Scientist: The target is bacterial gluconokinase: MGVAGCGKTTVGQKLAEELGWRFDDADQFHPEANIAKMTAGVPLDDTDRQPWLRAIRTHIETMLRRDTSIVVTCSALKQRYRDEILGSPSAKLVYLRGTPELLQKRIEARKEHFMKPTMLASQLAALEEPKDAITLDIAAGPAELVAKIRRAIER

The starting minibinder is: GELSAEERFYRALFRTIAELVRKGEDFSDEEYRARFEKEAKAEGVAELAYRAMAPFIRDAVNEVRKQAKERGIDVNDPKALKKLEQEVLNQ

The two are predicted to dock like this:
Amino acid sequence: MGVAGCGKTTVGQKLAEELGWRFDDADQFHPEANIAKMTAGVPLDDTDRQPWLRAIRTHIETMLRRDTSIVVTCSALKQRYRDEILGSPSAKLVYLRGTPELLQKRIEARKEHFMKPTMLASQLAALEEPKDAITLDIAAGPAELVAKIRRAIER
Amino acid sequence: GELSAEERFYRALFRTIAELVRKGEDFSDEEYRARFEKEAKAEGVAELAYRAMAPFIRDAVNEVRKQAKERGIDVNDPKALKKLEQEVLNQ
């Protein structure tokens, strides 16, 4: 988990590749109604997010029942969202934490998308930092972050 | 009921920009930041959030002033100014 610019996709994909695990982006689980709102530029509220969070949780539970290991990337900015997603003690939370300056720099370096400063700041305003996560500082590179995650999940 | 953390962030941001647009004075970048940070702290906005936005307050004020002039918007009309701020900052 983390805000835009934290490297969720890069780190998550690399972790999944190294472990031979499945990788999914939680955004793929949005119902059509949410996709329509996002396409029209309309912000989602917490009522809009409930079926999305449930779909993520159902997917994780299905993978666990099949004994299939998975990496899921999700912003998961509020504790309530995480509580709904992480219904199983087998699910572990990784939080990629960065300074606003580093996050903004990485967003600006992207070729495909530019996130306005107000959007990053609003995500940081909504962010409720987890206390019981594997918390990593994104100043480290992706390879070091993945190595730290692997050590943490192996106990 | 109560405002969300995101709503308090936008309230602090819009109030700060509106005040600075109306003053018409050109402040240092540090003074623009300090005025926003003071309002954000008063609203209970998280430090990470107001640190993320503070470097861009001068640019935001200048853009709102520029578009108000181009569109003939009276910056002393609170409703008209708030609508303009929403358009500028949510683009």
């Amino acid at each position: 988990m983390g805000v835009a610019g934290c490297g969720k996709t890069t780190v998550g994909q690399k972790l999944a590749e190294e472990l031979g695990w499945r990788f999914d982006d939680a955004d793929q689980f949005h119902p059509e109604a949410n996709i329509a709102k996002m396409t029209a530029g309309v912000p989602l509220d917490d009522t809009d997010r409930q079926p999305w969070l449930r779909a993520i949780r159902t997917h994780i539970e299905t993978m666990l029942r099949r004994d299939t290991s998975i990496v899921v990337t999700c912003s998961a900015l509020k504790q309530r969202y995480r509580d709904e997603i992480l219904g199983s003690p087998s699910a572990k939370l990784v939080y990629l934490r960065g300074t606003p300056e580093l996050l903004q720099k990485r967003i600006e370096a992207r070729k495909e998308h530019f996130m306005k400063p107000t959007m990053l700041a609003s995500q940081l305003a909504a962010l409720e930092e987890p206390k019981d996560a594997i918390t990593l500082d994104i100043a480290a590179g992706p390879a070091e972050l993945v190595a730290k995650i692997r050590r943490a999940i192996e106990r | 009921g109560e405002l969300s953390a995101e709503e308090r962030f936008y309230r602090a941001l819009f109030r700060t920009i509106a005040e600075l647009v109306r003053k018409g004075e050109d402040f240092s970048d540090e003074e623009y930041r300090a005025r926003f940070e003071k309002e954000a702290k008063a609203e209970g906005v998280a430090e990470l959030a107001y640190r993320a936005m503070a470097p861009f307050i001068r640019d935001a004020v200048n853009e709102v002033r520029k578009q108000a002039k181009e569109r003939g918007i009276d910056v002393n009309d609170p409703k008209a100014l708030k609508k303009l701020e929403q358009e500028v900052l949510n683009q």

Colleague: All structures and outcomes here are computed, and none is measured.

Scientist: What happens with proline in place of Val88, a binder residue in helix 4 that grazes the target's Lys116?

Colleague: The mutant is predicted to bind far more weakly. Pro88 keeps no steady target contact and, lacking an amide hydrogen, probably disrupts the helix. The starting design remains the template, which changes only when a mutant improves on it.

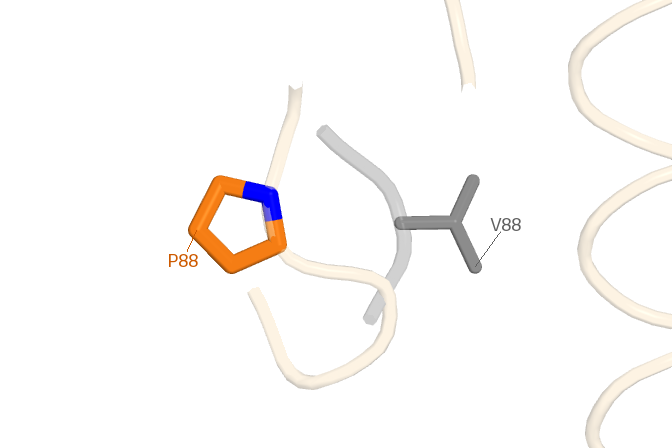
Proline (orange) in place of Val88 (gray), with the old binder overlaid on the new pose and no target residue (otherwise blue) near enough to draw. Each close-up shows one of several predicted models, with close polar atoms joined by dashes; the text follows the consensus of the predictions, so the two can differ.

Scientist: And proline in place of Ala5, with serine in place of Ala46? These alanines, in helix 1 and a loop, brush the target's Ala125 and Leu124, respectively.

Colleague: The modelled interface improves, and both substitutions enter the template. Pro5 lightly contacts target Lys78, Ala125 and Ala126, Ser46 skims Leu124 and Ala125, and binder Ala52 now meets target Leu120. Both may suit the local backbone, but neither can be credited alone.

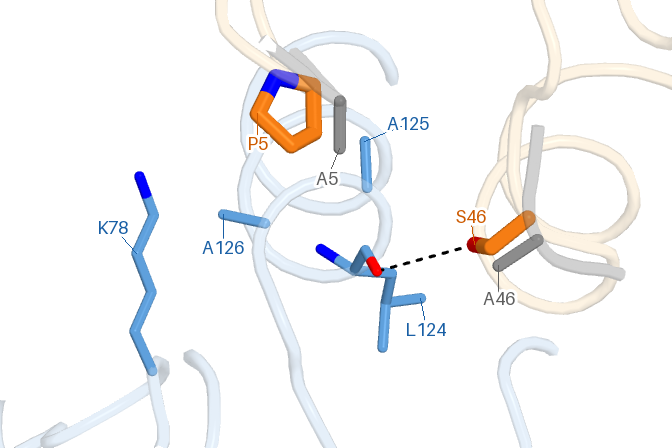
Proline in place of Ala5 and serine in place of Ala46, with target Lys78, Leu124, Ala125 and Ala126.

Scientist: Phe9, in helix 1, rests against target Ala121 and Ser122. What about leucine in its place?

Colleague: Predicted binding hardly changes. Leu9 lies against target Ala121 and Ala125, while binder Tyr10 trades target Ser122 for Thr118. An aliphatic hydrophobe apparently suffices.

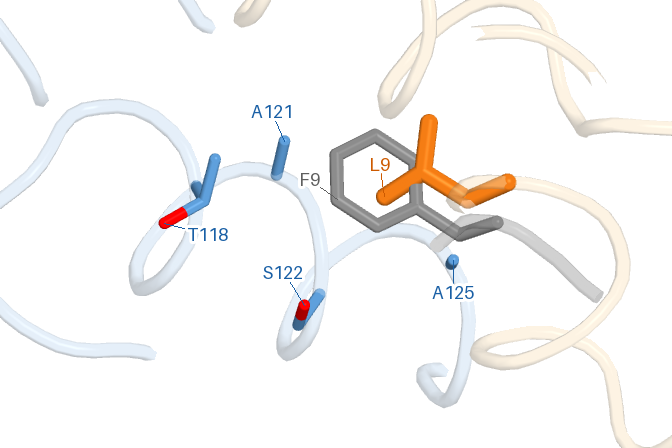
Leucine in place of Phe9, with target Thr118, Ala121, Ser122 and Ala125.

Scientist: How does tryptophan fare in place of Pro5, which grazes target Lys78, Ala125 and Ala126?

Colleague: The modelled interface deteriorates sharply. Trp5 brushes target Ala125, Ala126 and Glu128, a small difference that doesn't explain the loss.

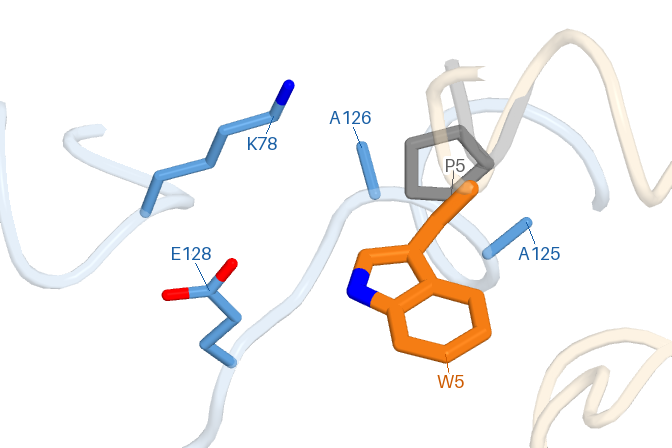
Tryptophan in place of Pro5, with target Lys78, Ala125, Ala126 and Glu128.

Scientist: Take glutamine in place of Ala49, plus glutamate in place of Gln91. Ala49, in helix 3, sits against target Leu124 and Ala125, and the terminal Gln91 skims target Phe114 and Lys116.

Colleague: That mutant is predicted to bind much worse and cannot be placed reliably on the target. Glutamine may crowd a tight nonpolar contact, though either substitution could be responsible.

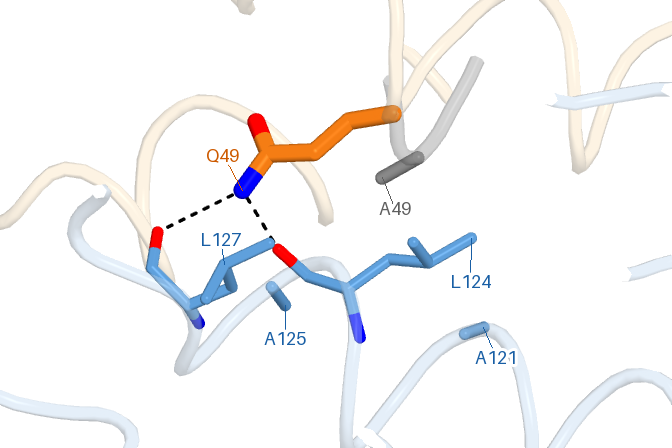
Glutamine in place of Ala49, with target Ala121, Leu124, Ala125 and Leu127.

Scientist: What about methionine in place of Leu89, in helix 4, whose backbone hydrogen-bonds to target Thr118?

Colleague: The modelled interface holds about level. Met89 leans on Thr118, while binder Ala52 gains a backbone hydrogen bond to target Gln104 and loses Leu120. These changes may offset each other.

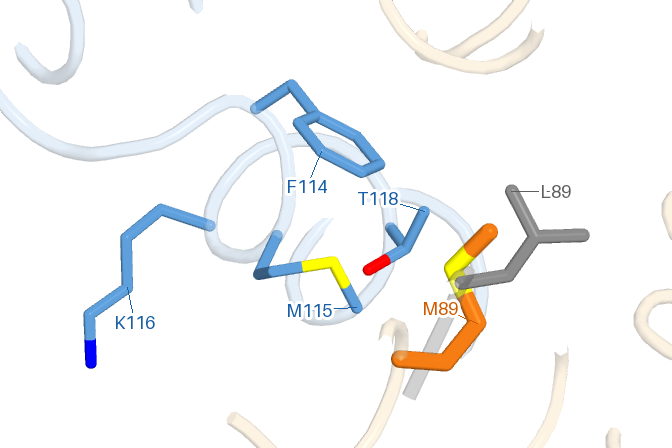
Methionine in place of Leu89, with target Phe114, Met115, Lys116 and Thr118.

Scientist: And asparagine in place of Leu89, at that same contact with target Thr118?

Colleague: It is predicted to bind about as well. Asn89 hydrogen-bonds to Thr118, suggesting this position needn't be hydrophobic.

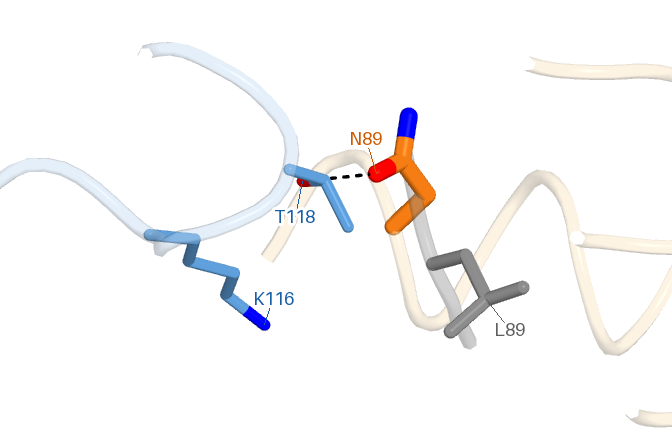
Asparagine in place of Leu89, with target Lys116 and Thr118.

Scientist: Next door, Asn90 brushes target Lys116. What does tryptophan do in its place?

Colleague: Predicted binding stays much the same. Trp90 finds no lasting partner on the target, so its ring probably adds little buried surface.

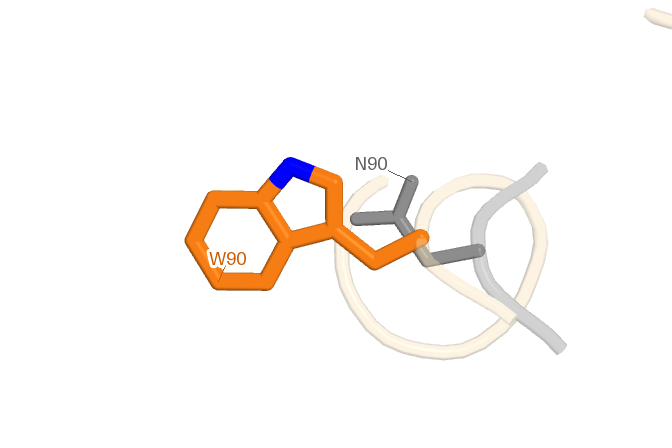
Tryptophan in place of Asn90, with no target residue near enough to draw.

Scientist: How about lysine in place of Ala49, against target Leu124 and Ala125?

Colleague: The mutant is predicted to bind more weakly. Lys49 lies along target Leu124 and Leu127 and hydrogen-bonds to their backbones, but the binder shifts, and its Phe9 and Tyr10 lose target Ser122. Accommodating the long side chain seems to cost more than the new bonds return.

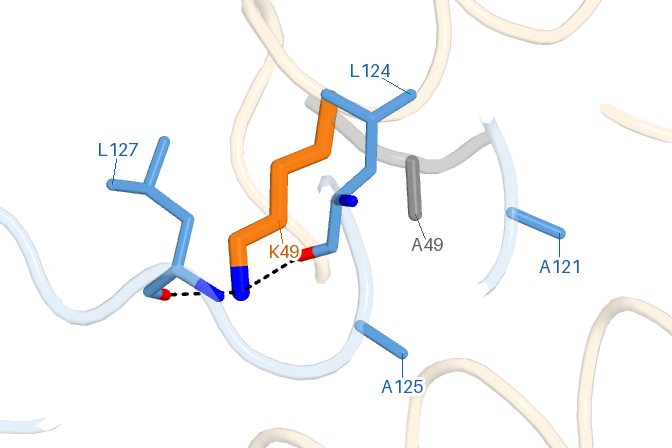
Lysine in place of Ala49, with target Ala121, Leu124, Ala125 and Leu127.

Scientist: And proline in place of Ala49, facing the same target pair?

Colleague: There is little change in predicted binding. Pro49 retains both Leu124 and Ala125. It is compact, and its location near the start of helix 3 may make its rigid backbone tolerable.

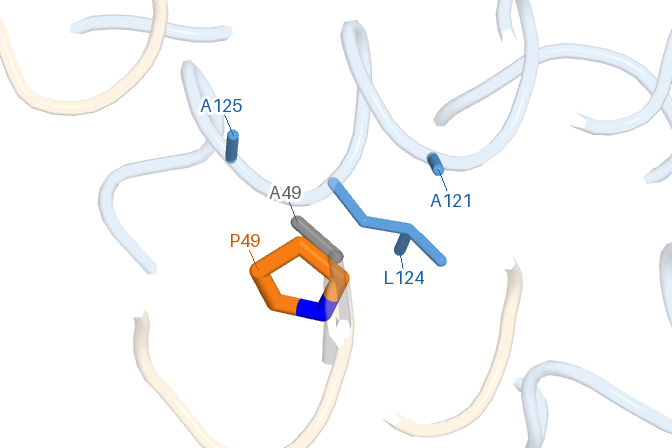
Proline in place of Ala49, with target Ala121, Leu124 and Ala125.

Scientist: Further along helix 3, Ala52 nestles against target Leu120 and Ala121. What about arginine in its place?

Colleague: The modelled interface deteriorates severely, leaving no dependable binding arrangement. A long, charged side chain probably cannot fit this close nonpolar contact.

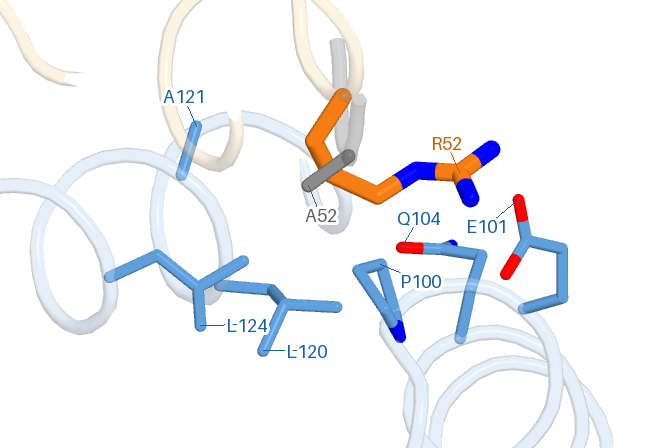
Arginine in place of Ala52, with target residues including Pro100, Gln104, Leu120 and Ala121.

Scientist: What follows from asparagine in place of Leu13, in helix 1, which just reaches target Thr118?

Colleague: The design is predicted to bind worse. Asn13 has no stable target contact, and binder Ala52 and Met53 lose target Leu120 and Pro117, respectively. Leucine may help support the binding face.

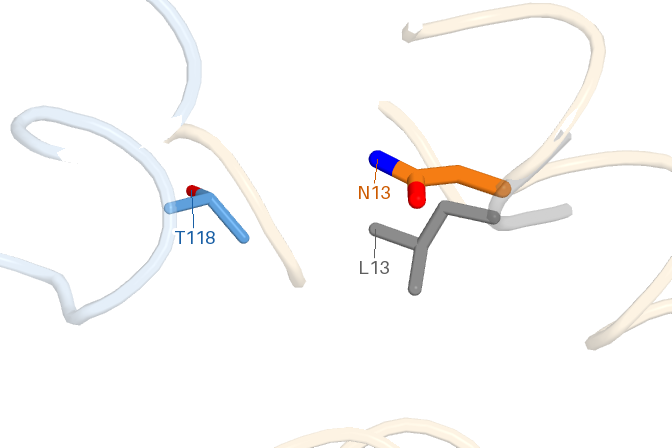
Asparagine in place of Leu13, with target Thr118.

Scientist: Arg51, in helix 3, lies against target Pro100 and forms a salt bridge with Glu101. And with tyrosine in its place?

Colleague: The modelled interface deteriorates. Tyr51 holds neither contact, and losing the charge pair is a likely cause.

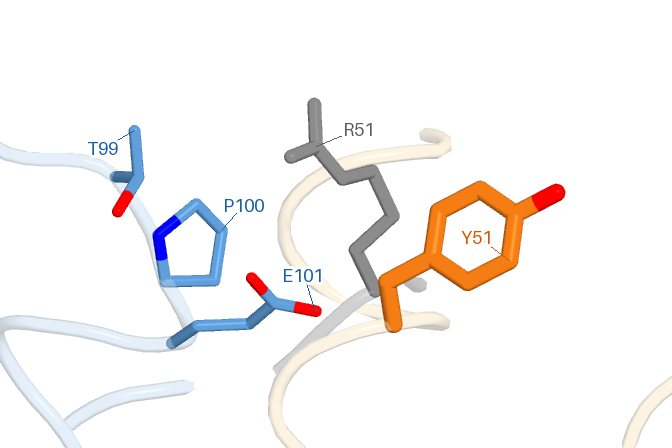
Tyrosine in place of Arg51, with target Thr99, Pro100 and Glu101.

Scientist: Consider methionine in place of Pro5, with tyrosine in place of Phe56. Pro5 grazes target Lys78, Ala125 and Ala126, while Phe56, in helix 3, presses on target Gln104 and Pro117.

Colleague: Together they leave predicted binding roughly unchanged. Met5 skims Ala125 and Ala126, and Tyr56 keeps both partners, presumably because the aromatic ring remains.

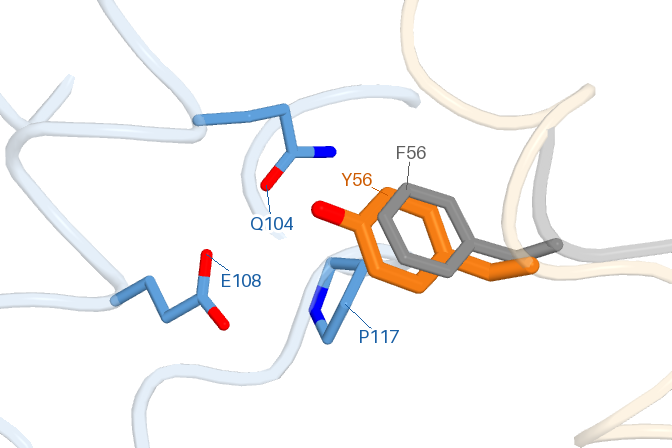
Tyrosine in place of Phe56, with target Gln104, Glu108 and Pro117.

Scientist: What about methionine in place of Ala49, at the contact with target Leu124 and Ala125?

Colleague: It is predicted to bind far more weakly, and its placement becomes uncertain. Since methionine is nonpolar and proline is tolerated, side-chain length looks like the problem.

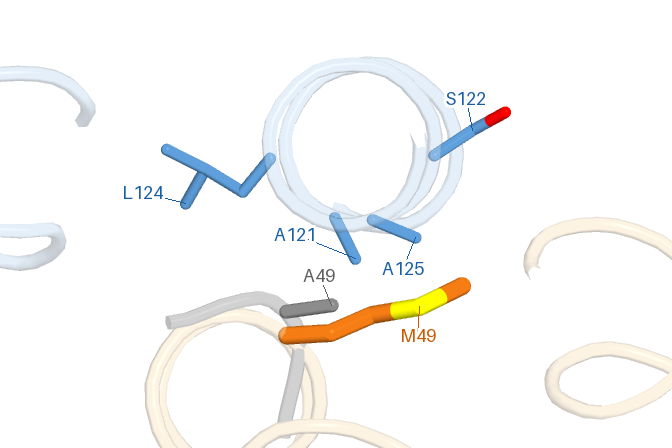
Methionine in place of Ala49, with target Ala121, Ser122, Leu124 and Ala125.

Scientist: And methionine in place of neighbouring Leu48, which rests on target Pro100 and Leu124?

Colleague: This mutant is predicted to bind more tightly and becomes the template. Met48 has the same partners, so the contacts alone don't explain it. Its flexible, unbranched chain may fit them more closely.

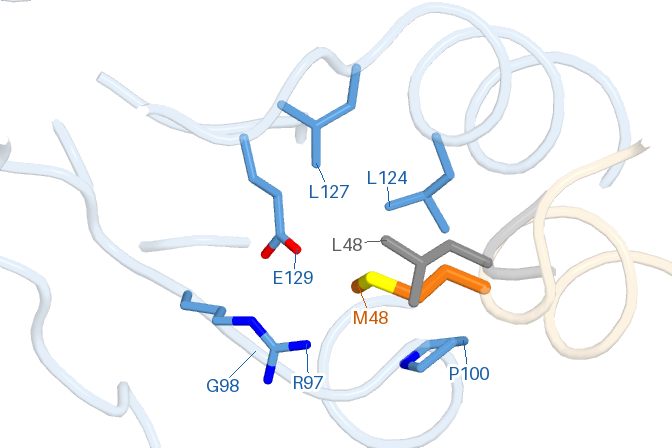
Methionine in place of Leu48, with target residues including Pro100 and Leu124.

Scientist: How does lysine do in place of Arg51, the partner of target Pro100 and Glu101?

Colleague: It is predicted to bind worse. Lys51 keeps Pro100 but loses the salt bridge, so arginine's reach and shape seem to matter beyond its charge.

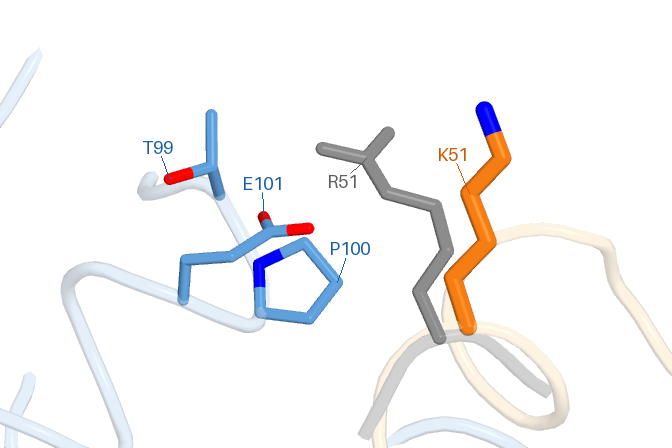
Lysine in place of Arg51, with target Thr99, Pro100 and Glu101.

Scientist: What about leucine in place of Ala60, a helix 3 residue without a steady target contact?

Colleague: The modelled interface improves, and the substitution is kept. Leu60 reaches target Phe114, plausibly burying more nonpolar surface. Binder Ser46 gains a hydrogen bond to the backbone of target Leu124, and the backbone of binder Ala52 gains one to target Gln104, though binder Met53 loses target Pro117.

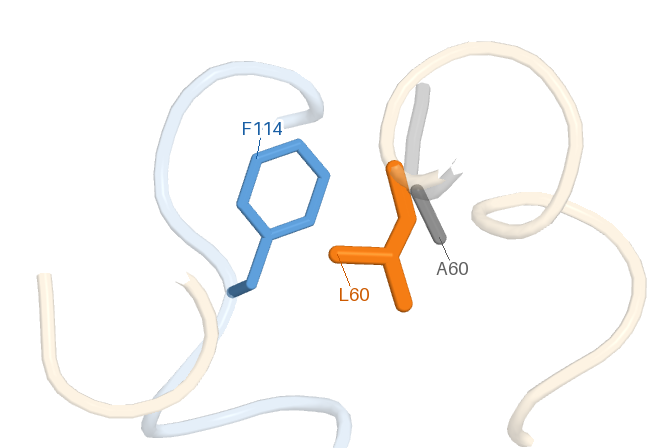
Leucine in place of Ala60, with target Phe114.

Scientist: Which design is best overall?

Colleague: The one carrying Pro5, Ser46, Met48 and Leu60, which is predicted to bind far better than the start: GELSPEERFYRALFRTIAELVRKGEDFSDEEYRARFEKEAKAEGVSEMAYRAMAPFIRDLVNEVRKQAKERGIDVNDPKALKKLEQEVLNQ

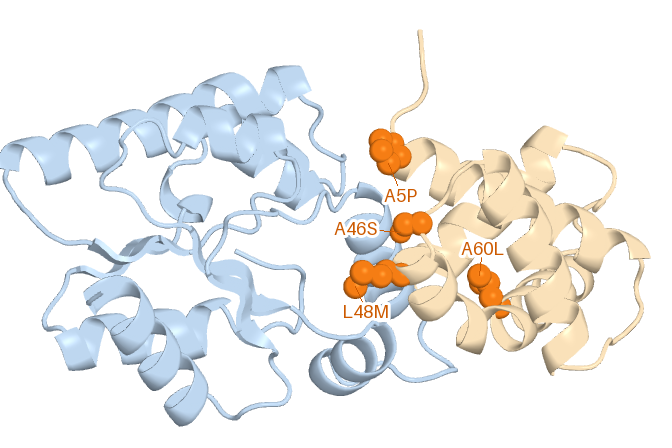
The final complex, with the target pale blue, the binder pale orange and the substituted side chains as orange spheres.

Scientist: So what does this target want from a binder?

Colleague: The predictions favor a largely nonpolar face on binder helices 1 and 3. That means methionine at 48 against target Pro100 and Leu124, leucine at 60 against target Phe114, a hydrophobe at 9 against target Ala121 and Ala125, and an aromatic ring at 56 against target Gln104 and Pro117. They also favor keeping binder Leu13, and Arg51 for its salt bridge with target Glu101.

Where helix 3 meets target Ala121, Leu124 and Ala125, compact residues fare best in the models: alanine or proline at binder position 49, and alanine at 52. Binder positions 89 and 90 appear more forgiving. The predictions argue against long side chains at 49 or 52, tryptophan at 5 and proline at 88.